The surface this binder covers spans a helix, a strand and nearby loops of an AgmX/PglI C-terminal domain-containing protein from Xanthomonadaceae. The binder is a nanobody of 119 residues. All structures and binding outcomes described here come from computational prediction, and none has been measured.

Target sequence: MTAFILLALQLATAPVSFEQAKVLADSYEASLSPSAKLALVKTQGGALGAAFEKCGSLAESPIKPFTVVAHVSEIGATDQTWLSGNSSLAQCVQRKLSTATFPANGGRSFYTSYEFTFEP

Starting nanobody: QVKLQESGGGLVQPGGSLRLSCASSVPISRFVLMGWYRQAPGKQRELVAGIRRSGSTDYADSVKGRFTISRDDAKNTVFLQMNSLTTEDTAVYYCNAILVRGGTASEYWGQGTQVTVSS

Predicted starting complex, target first:
Amino acid sequence: MTAFILLALQLATAPVSFEQAKVLADSYEASLSPSAKLALVKTQGGALGAAFEKCGSLAESPIKPFTVVAHVSEIGATDQTWLSGNSSLAQCVQRKLSTATFPANGGRSFYTSYEFTFEP
Amino acid sequence: QVKLQESGGGLVQPGGSLRLSCASSVPISRFVLMGWYRQAPGKQRELVAGIRRSGSTDYADSVKGRFTISRDDAKNTVFLQMNSLTTEDTAVYYCNAILVRGGTASEYWGQGTQVTVSS
Repeated sequence: MTAFILLALQLATAPVSFEQAKVLADSYEASLSPSAKLALVKTQGGALGAAFEKCGSLAESPIKPFTVVAHVSEIGATDQTWLSGNSSLAQCVQRKLSTATFPANGGRSFYTSYEFTFEP
Repeated sequence: QVKLQESGGGLVQPGGSLRLSCASSVPISRFVLMGWYRQAPGKQRELVAGIRRSGSTDYADSVKGRFTISRDDAKNTVFLQMNSLTTEDTAVYYCNAILVRGGTASEYWGQGTQVTVSS
């Protein structure tokens, strides 16, 4: 009974860590049809671009890589974010991304991620 | 492949001027942020000037009023006009750009151009 209670608490109430949220984001993104992936990428590009427009003056040299994971609600609003990274730029970008909106996903919530990397 | 190429560095006397250029292999309208950094011997690389896709700019305090960053989208080039140069401006100057595609941001650097201010 203890193991079932702990599992139920983890599924229903346990906080999602950055690593767990990233796994959920990767799984969701891998499940998308080509057209759904294109729509996601378009919205993400707009949101991330707007974030860098506001936050870019906080960039330090060299810019440290970071990742933001977002949970998007049933109505398309970002309602939670996780950050891997601690630079002023990363924190600013996380804050701006927390206000991003997405097209409704058929009334389903999802996880997605934004990554800052060095050159491709 | 995104490539950035600086030019316009060289030797100049104190009080002189130089104009640096950063040519991009892709349209600069794709970058959300471009800028110039510099690194003097034994020092950390520091931001000199930045320009956003919107055209808004930022400058380090040490160069305000002397340096002007600008962009020419038709030439795929960002410029740094450097006036009233002092020996403290001696450094390697690097072009930097941030590209956003979808949920990914990538940073690109040029190879640098030497600016030397000496009498």

Numbering runs sequentially along each chain, without an antibody numbering scheme. At the start, the nanobody's CDR3 loop lies against the target helix around Gly45, Leu48 and Phe52, and makes backbone hydrogen bonds with the target's Glu115, Thr117 and Glu119. CDR1 and CDR2 meet the helix between Gly49 and Gly56, while framework residues cover the target's Ser61. Every mutation is in the nanobody, and each round is compared with the current lead, the best design so far.

Round 1 changes glycine 103 to proline in CDR3. The glycine makes a backbone hydrogen bond with the target's Glu115. How would the affinity of this version compare with that of the starting design?

Result: Predicted affinity is higher, and the variant becomes the current lead. Pro103 keeps the hydrogen bond and adds contacts with the target's Val41, Gln44 and Tyr114. Elsewhere, the binder's Ala105 reaches target Leu48, while its Val32 loses target Phe52. The proline ring probably supplies compact nonpolar surface while holding the loop in a suitable shape.

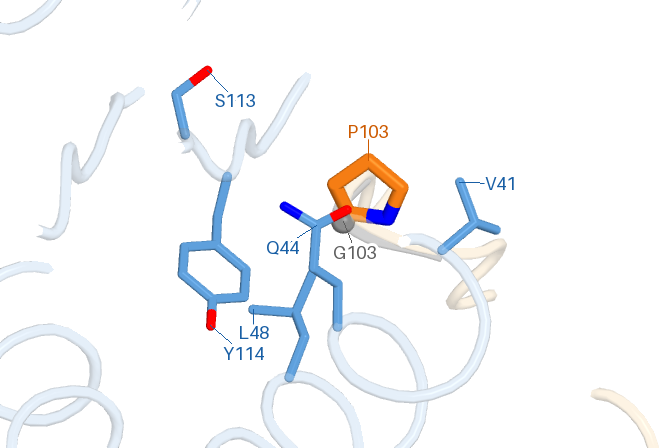
Glycine 103 to proline, with the old residue in gray, the new one in orange and target residues, including Val41, Gln44 and Tyr114, in blue. The close-ups each come from a single predicted structure, whose polar contacts are dashed; the text follows the consensus of the predictions, so the two can differ.

Round 2 changes isoleucine 28 to valine, at a CDR1 position with no consistent target contact. What is the expected effect on binding?

Result: Binding is predicted to improve, and Val28 is carried forward. The valine has no consistent hold on the target either, so the contacts do not explain the gain.

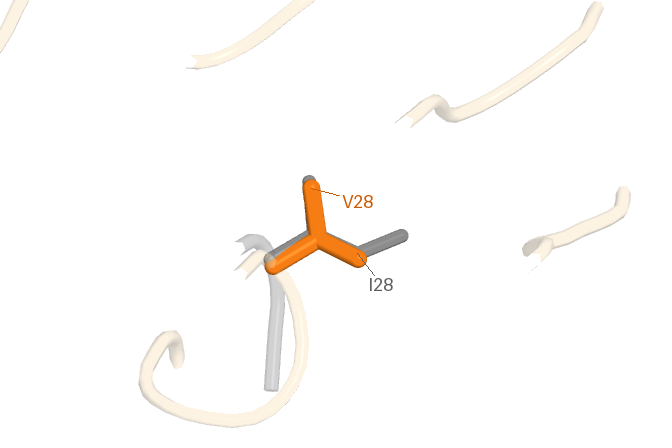
Isoleucine 28 to valine, with no target residue near enough to be drawn.

Round 3 changes leucine 33 to tyrosine in CDR1, where the leucine rests on the target's Gly56. True or false: this changes binding very little.

Result: False; modelled binding improves, and Tyr33 joins the current lead. It covers both Gly56 and Ser57 of the target, whose small size plausibly leaves room for a flat ring. The binder's Tyr37 trades contact with target Ser61 for a hydrogen bond to the backbone of target Ala59. Binder Leu47 and Ile98 reach target Ser57 and Gly56 respectively, while binder Pro103 loses target Tyr114.

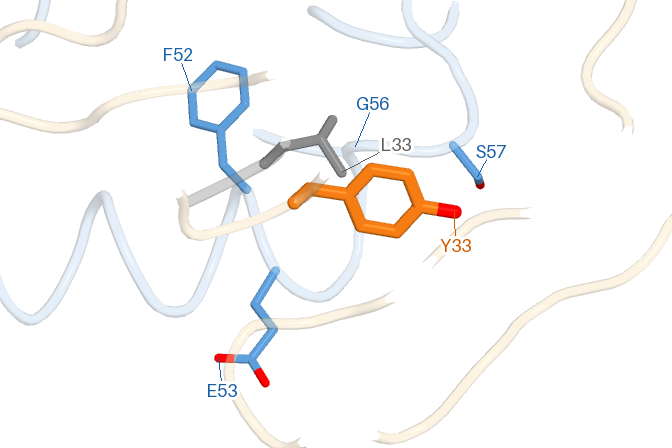
Leucine 33 to tyrosine, beside target Phe52, Glu53, Gly56 and Ser57.

Round 4 changes glycine 102 to leucine. This CDR3 glycine is hydrogen-bonded, backbone to backbone, with the target's Gly45. Would you expect the mutation to destabilise the complex?

Result: Yes, the complex is predicted to be much less stable, and Gly102 stays. No reliable binding arrangement emerges. Two glycines can approach very closely, and a leucine may obstruct that approach or disfavor the bend the loop needs.

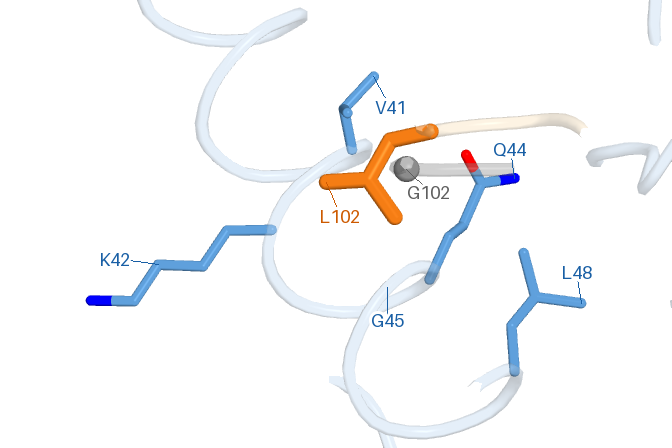
Glycine 102 to leucine, near target Val41, Gln44, Gly45 and Leu48.

Round 5 changes proline 103 to valine. The CDR3 proline touches the target's Val41 and Gln44 and shares a backbone hydrogen bond with its Glu115. Is the variant worse at binding than the current lead?

Result: Yes, it is predicted to be far worse, so the proline remains. The variant cannot be placed on the target with confidence. Valine is nonpolar and close to proline in size, which suggests that the ring's shape and backbone constraint matter here.

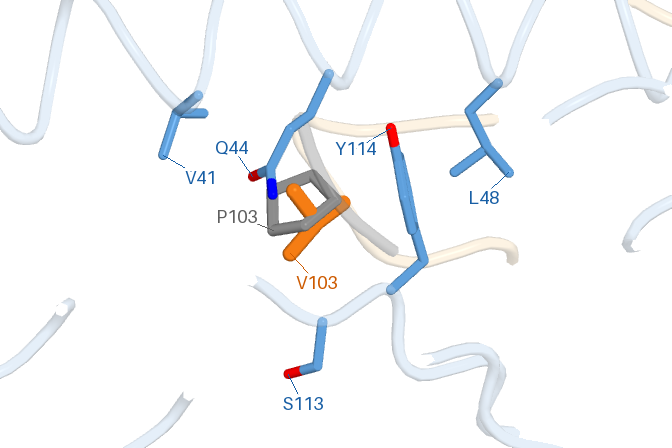
Proline 103 to valine, with target Val41, Gln44, Leu48 and Tyr114.

Round 6 changes serine 54 to arginine in CDR2. The serine hydrogen-bonds to the target's Glu53 through both its side chain and its backbone. Is the variant a stronger binder?

Result: No, it is predicted to be about equivalent, and Ser54 is retained. Arg54 forms a salt bridge with target Glu53 in place of the hydrogen bonds, and the binder's Glu107 loses its backbone bond to target Thr117. Exchanging one polar attachment for another seems to bring no net benefit.

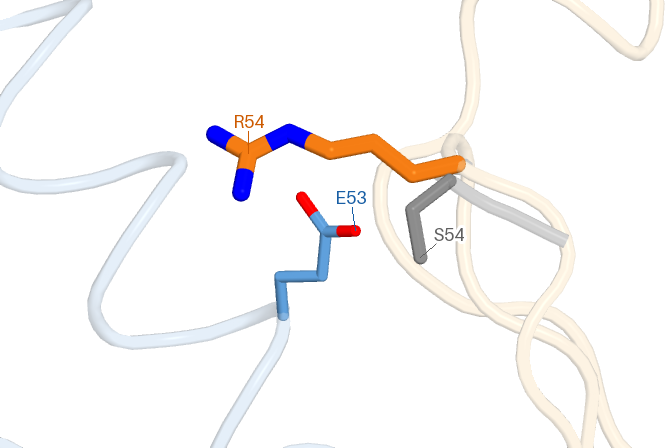
Serine 54 to arginine, next to target Glu53.

Round 7 combines glycine 102 to isoleucine with alanine 105 to valine, both in CDR3. The glycine bonds to the backbone of target Gly45. The alanine sits against target Leu48, Phe52 and Phe116, with backbone bonds to target Glu115 and Thr117. How would this version's affinity compare?

Result: Predicted affinity is far lower, and neither mutation is kept. There is no dependable model of the complex. Both mutations put branched side chains close to the target, so crowding is plausible, but this round cannot apportion the blame.

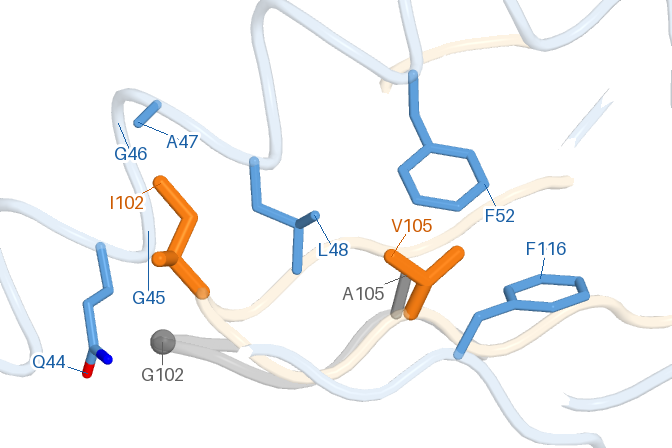
Glycine 102 to isoleucine and alanine 105 to valine, overlaid on the earlier design's pose near target Gly45, Leu48, Phe52 and Phe116.

Round 8 changes only alanine 105 to valine, at the CDR3 position that touches target Leu48, Phe52 and Phe116 and pairs with the target strand. What binding outcome do you expect?

Result: Binding is predicted to be severely impaired, again without a trustworthy pose, and Ala105 stays. This mutation alone is therefore enough to spoil the modelled complex. Alanine's methyl group probably fills the available space, and extra bulk could push the loop away from its backbone partners.

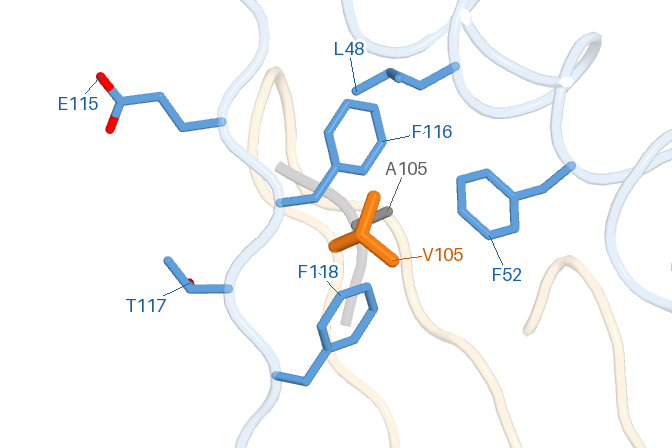
Alanine 105 to valine, among target Leu48, Phe52, Glu115, Phe116 and Thr117.

Round 9 pairs arginine 52 to serine in CDR2 with proline 103 to glycine in CDR3. The arginine lies against target Glu53 and hydrogen-bonds to its backbone; the proline touches target Val41 and Gln44 and bonds to target Glu115. True or false: binding changes very little.

Result: False; predicted binding deteriorates sharply, and the current lead stands. Ser52 still touches target Glu53 but lacks the hydrogen bond. Gly103 keeps only its backbone bond, and the binder's Ile98 loses target Gly56. Round 1 suggests that removing the proline contributes, though the two effects are not separated here.

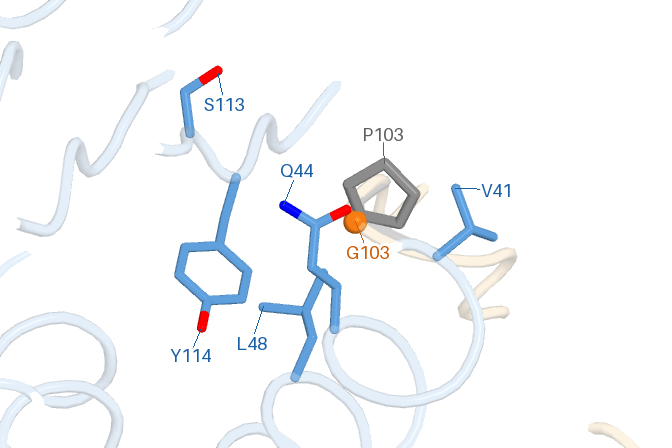
Proline 103 to glycine, near target Val41, Gln44, Leu48 and Tyr114.

Round 10 changes glutamate 107 to aspartate in CDR3. The glutamate contacts target Phe116 and makes a backbone hydrogen bond with target Thr117. Would you expect this to destabilise the complex?

Result: No, the complex is predicted to be stabilised, and Asp107 enters the current lead. It touches target Ile63 and Phe116, although the backbone bond goes. The binder's Asp58 and Thr104 now meet target Ser57 and Glu115 respectively, and its Tyr108 hydrogen-bonds to target Glu119. Binder Ile98 loses target Gly56, and binder Ala105 loses target Leu48. With charge unchanged, the shorter side chain may let the loop settle more comfortably.

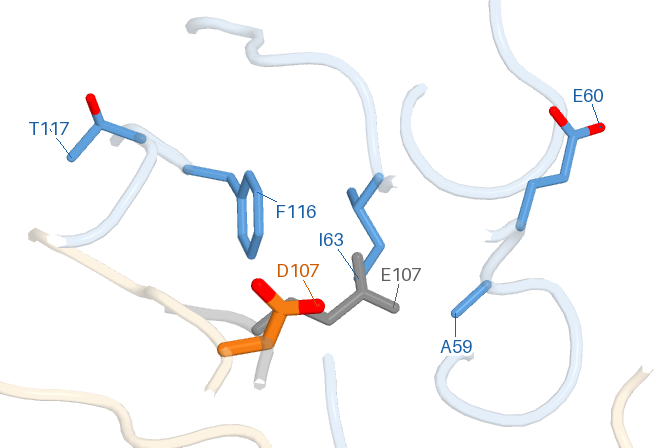
Glutamate 107 to aspartate, with target Ala59, Ile63, Phe116 and Thr117.

Round 11 combines serine 106 to arginine with tyrosine 108 to isoleucine in CDR3. The serine hydrogen-bonds to the backbone of target Thr117, and the tyrosine both rests on and hydrogen-bonds to target Glu119. Is the variant worse at binding?

Result: Yes, it is predicted to be worse, and both mutations are dropped. Arg106 only grazes target Phe116, Thr117 and Glu119, and Ile108 makes no lasting contact, though binder Ala105 regains target Leu48. Losing the hydroxyl groups and their hydrogen bonds is a likely cause, but neither mutation is tested alone.

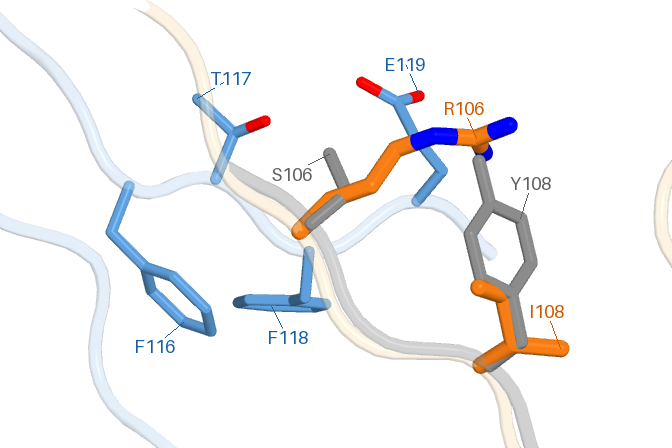
Serine 106 to arginine and tyrosine 108 to isoleucine, beside target Phe116, Thr117, Phe118 and Glu119.

Round 12 changes arginine 53 to proline in CDR2, where the arginine forms a salt bridge with the target's Glu53. Is the variant a stronger binder?

Result: No, it is predicted to be much weaker, and Arg53 stays. Pro53 touches the glutamate without a salt bridge, and the neighboring binder Ser54 loses its hydrogen bonds to it. Binder Thr104 also loses target Glu115, while binder Ala105 picks up target Leu48. Proline restricts the backbone and has no amide hydrogen, so it may distort CDR2 as well as removing a charge.

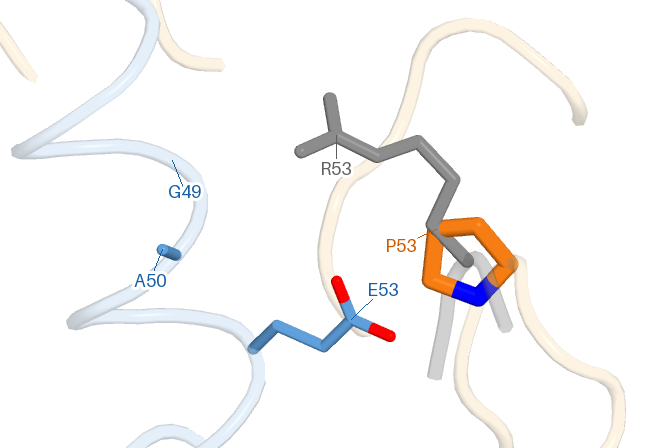
Arginine 53 to proline, near target Gly49, Ala50 and Glu53.

Round 13 changes arginine 101 to glycine. This CDR3 arginine only brushes the target's Glu119. How would affinity compare with that of the current lead?

Result: Predicted affinity is lower, so Arg101 is retained. Gly101 has no consistent target contact, and the binder's Tyr108 loses its hydrogen bond to target Glu119. The arginine may help through attraction to that acidic residue, or glycine may leave the loop too flexible.

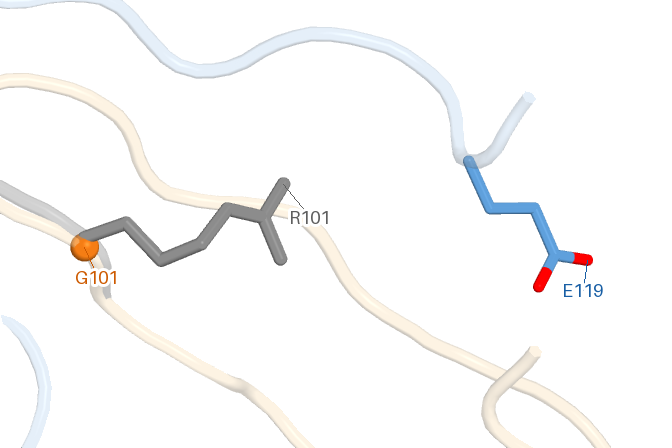
Arginine 101 to glycine, with target Glu119.

Round 14 changes valine 32 to tyrosine in CDR1, where the valine sits against the target's Gly49. What is the expected binding outcome?

Result: Binding is predicted to be greatly impaired, and Val32 stays. The nanobody adopts a different pose, in which Tyr32 hydrogen-bonds to target Gln44 and touches Gln44, Gly45 and Leu48. The ring probably cannot fit where valine does, and its new contacts appear not to compensate for the displacement.

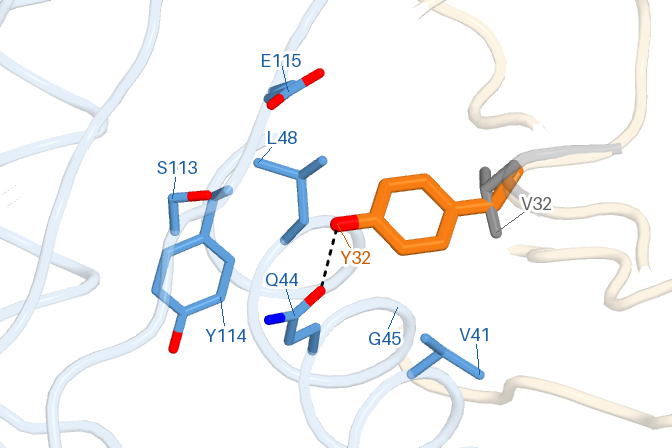
Valine 32 to tyrosine, with the old binder overlaid on the new pose near target Gln44, Gly45 and Leu48.

Round 15 changes proline 103 to leucine, at the CDR3 position that contacts target Val41 and Gln44 and bonds to the backbone of target Glu115. True or false: binding changes very little.

Result: False; modelled binding deteriorates greatly, and Pro103 is kept. No convincing docked arrangement is found. As with valine, nonpolar character does not seem to substitute for proline's compact ring.

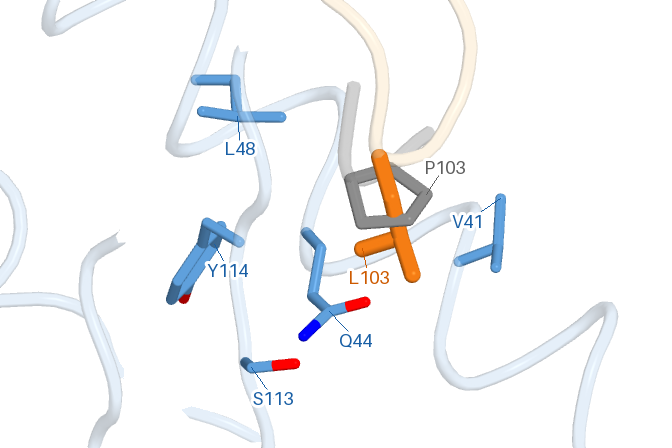
Proline 103 to leucine, beside target Val41, Gln44, Leu48 and Tyr114.

Round 16 combines arginine 52 to serine with serine 56 to arginine in CDR2. Arg52 contacts target Glu53 and hydrogen-bonds to its backbone, whereas Ser56 has no regular target partner. Would you expect the pair to destabilise the complex?

Result: No, the complex is predicted to be stabilised, and both mutations pass into the current lead. Ser52 stays in contact with target Glu53, Arg56 takes over the hydrogen bond to its backbone, and the binder's Arg53 now also lies against it. That bond goes unreplaced in round 9, and supplying it from position 56 may give a better geometry. The credit belongs to the pair, since neither mutation is isolated.

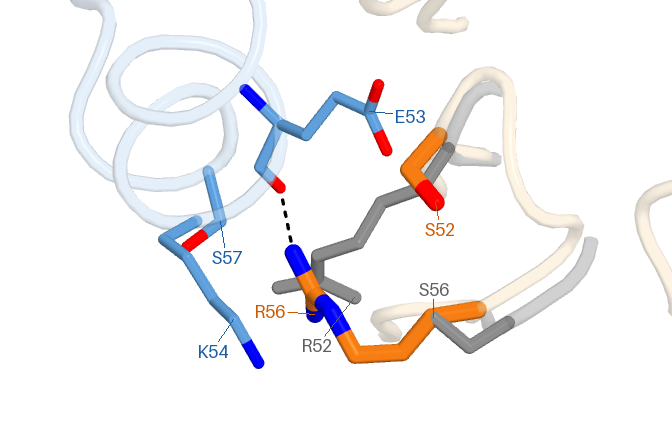
Arginine 52 to serine and serine 56 to arginine, with target Glu53, Lys54 and Ser57.

Round 17 changes proline 103 to tryptophan. The CDR3 proline still rests on target Val41 and Gln44, with its backbone bonded to target Glu115. Is the variant worse at binding?

Result: Yes, it is predicted to be far worse, and the current lead is unchanged. Its position on the target is too uncertain to read contacts from. Glycine keeps a pose here while valine, leucine and tryptophan do not, suggesting a tight site where proline adds contact without crowding.

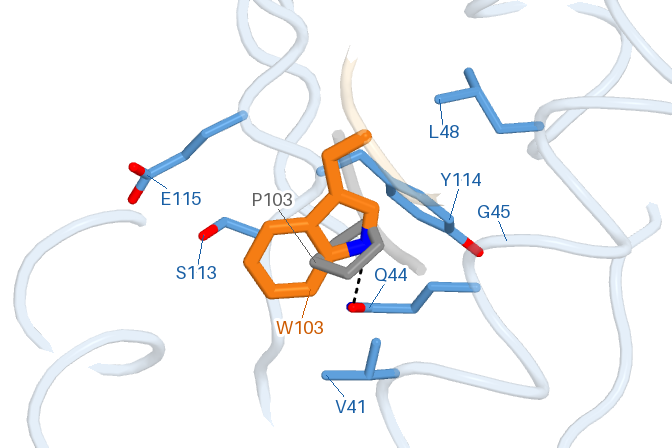
Proline 103 to tryptophan, near target Val41, Gln44, Gly45, Tyr114 and Glu115.

Round 18 changes arginine 53 to glutamine in CDR2. The arginine lies along the target's Glu53 and forms a salt bridge with it. Is the variant a stronger binder?

Result: No, it is predicted to be about equivalent, and Arg53 remains. Gln53 hardly reaches the glutamate, but the binder's Ser52 gains a hydrogen bond to it. The salt bridge thus looks dispensable in this setting, which suggests that proline's large cost in round 12 involves backbone shape.

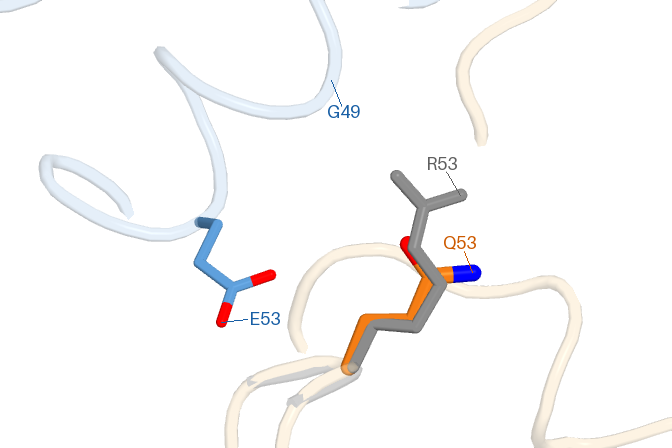
Arginine 53 to glutamine, beside target Gly49 and Glu53.

The best design overall comes from round 16. It carries Val28, Tyr33, Ser52, Arg56, Pro103 and Asp107, has a confidently modelled interface, and is predicted to bind far better than the starting nanobody.

Final nanobody: QVKLQESGGGLVQPGGSLRLSCASSVPVSRFVYMGWYRQAPGKQRELVAGISRSGRTDYADSVKGRFTISRDDAKNTVFLQMNSLTTEDTAVYYCNAILVRGPTASDYWGQGTQVTVSS

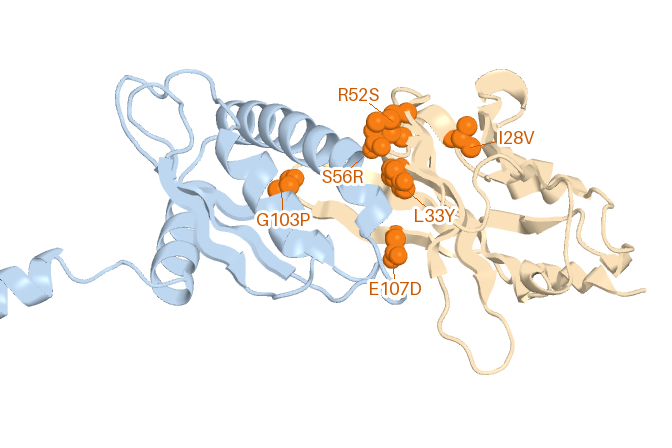
The whole final complex, with the target in pale blue, the binder in pale orange and side chains that differ from the start as orange spheres.

Against this target, the predictions favor a closely fitted CDR3 that hydrogen-bonds to the backbone of both helix and strand. They favor the binder's Gly102 against target Gly45, Pro103 against target Val41 and Gln44, and Ala105 against target Phe52 and Phe116. Binder Ile98 and Val100 add nonpolar contact along the helix. Further along CDR3, the preferred residues are the short Asp107 beside target Ile63 and Phe116, the hydroxyl-bearing Ser106 and Tyr108 as a pair, and Arg101 near target Glu119.

In CDR1, the predictions favor a compact valine at 32 over target Gly49 and an aromatic ring at 33 over target Gly56 and Ser57; valine at 28 also helps, for reasons the contacts leave open. In CDR2, they favor several polar side chains around target Glu53, including Ser52 with Arg56, while an extra salt bridge brings no clear gain. The changes they disfavor most are added bulk at binder positions 32, 102 and 105, replacement of Pro103, and proline at 53.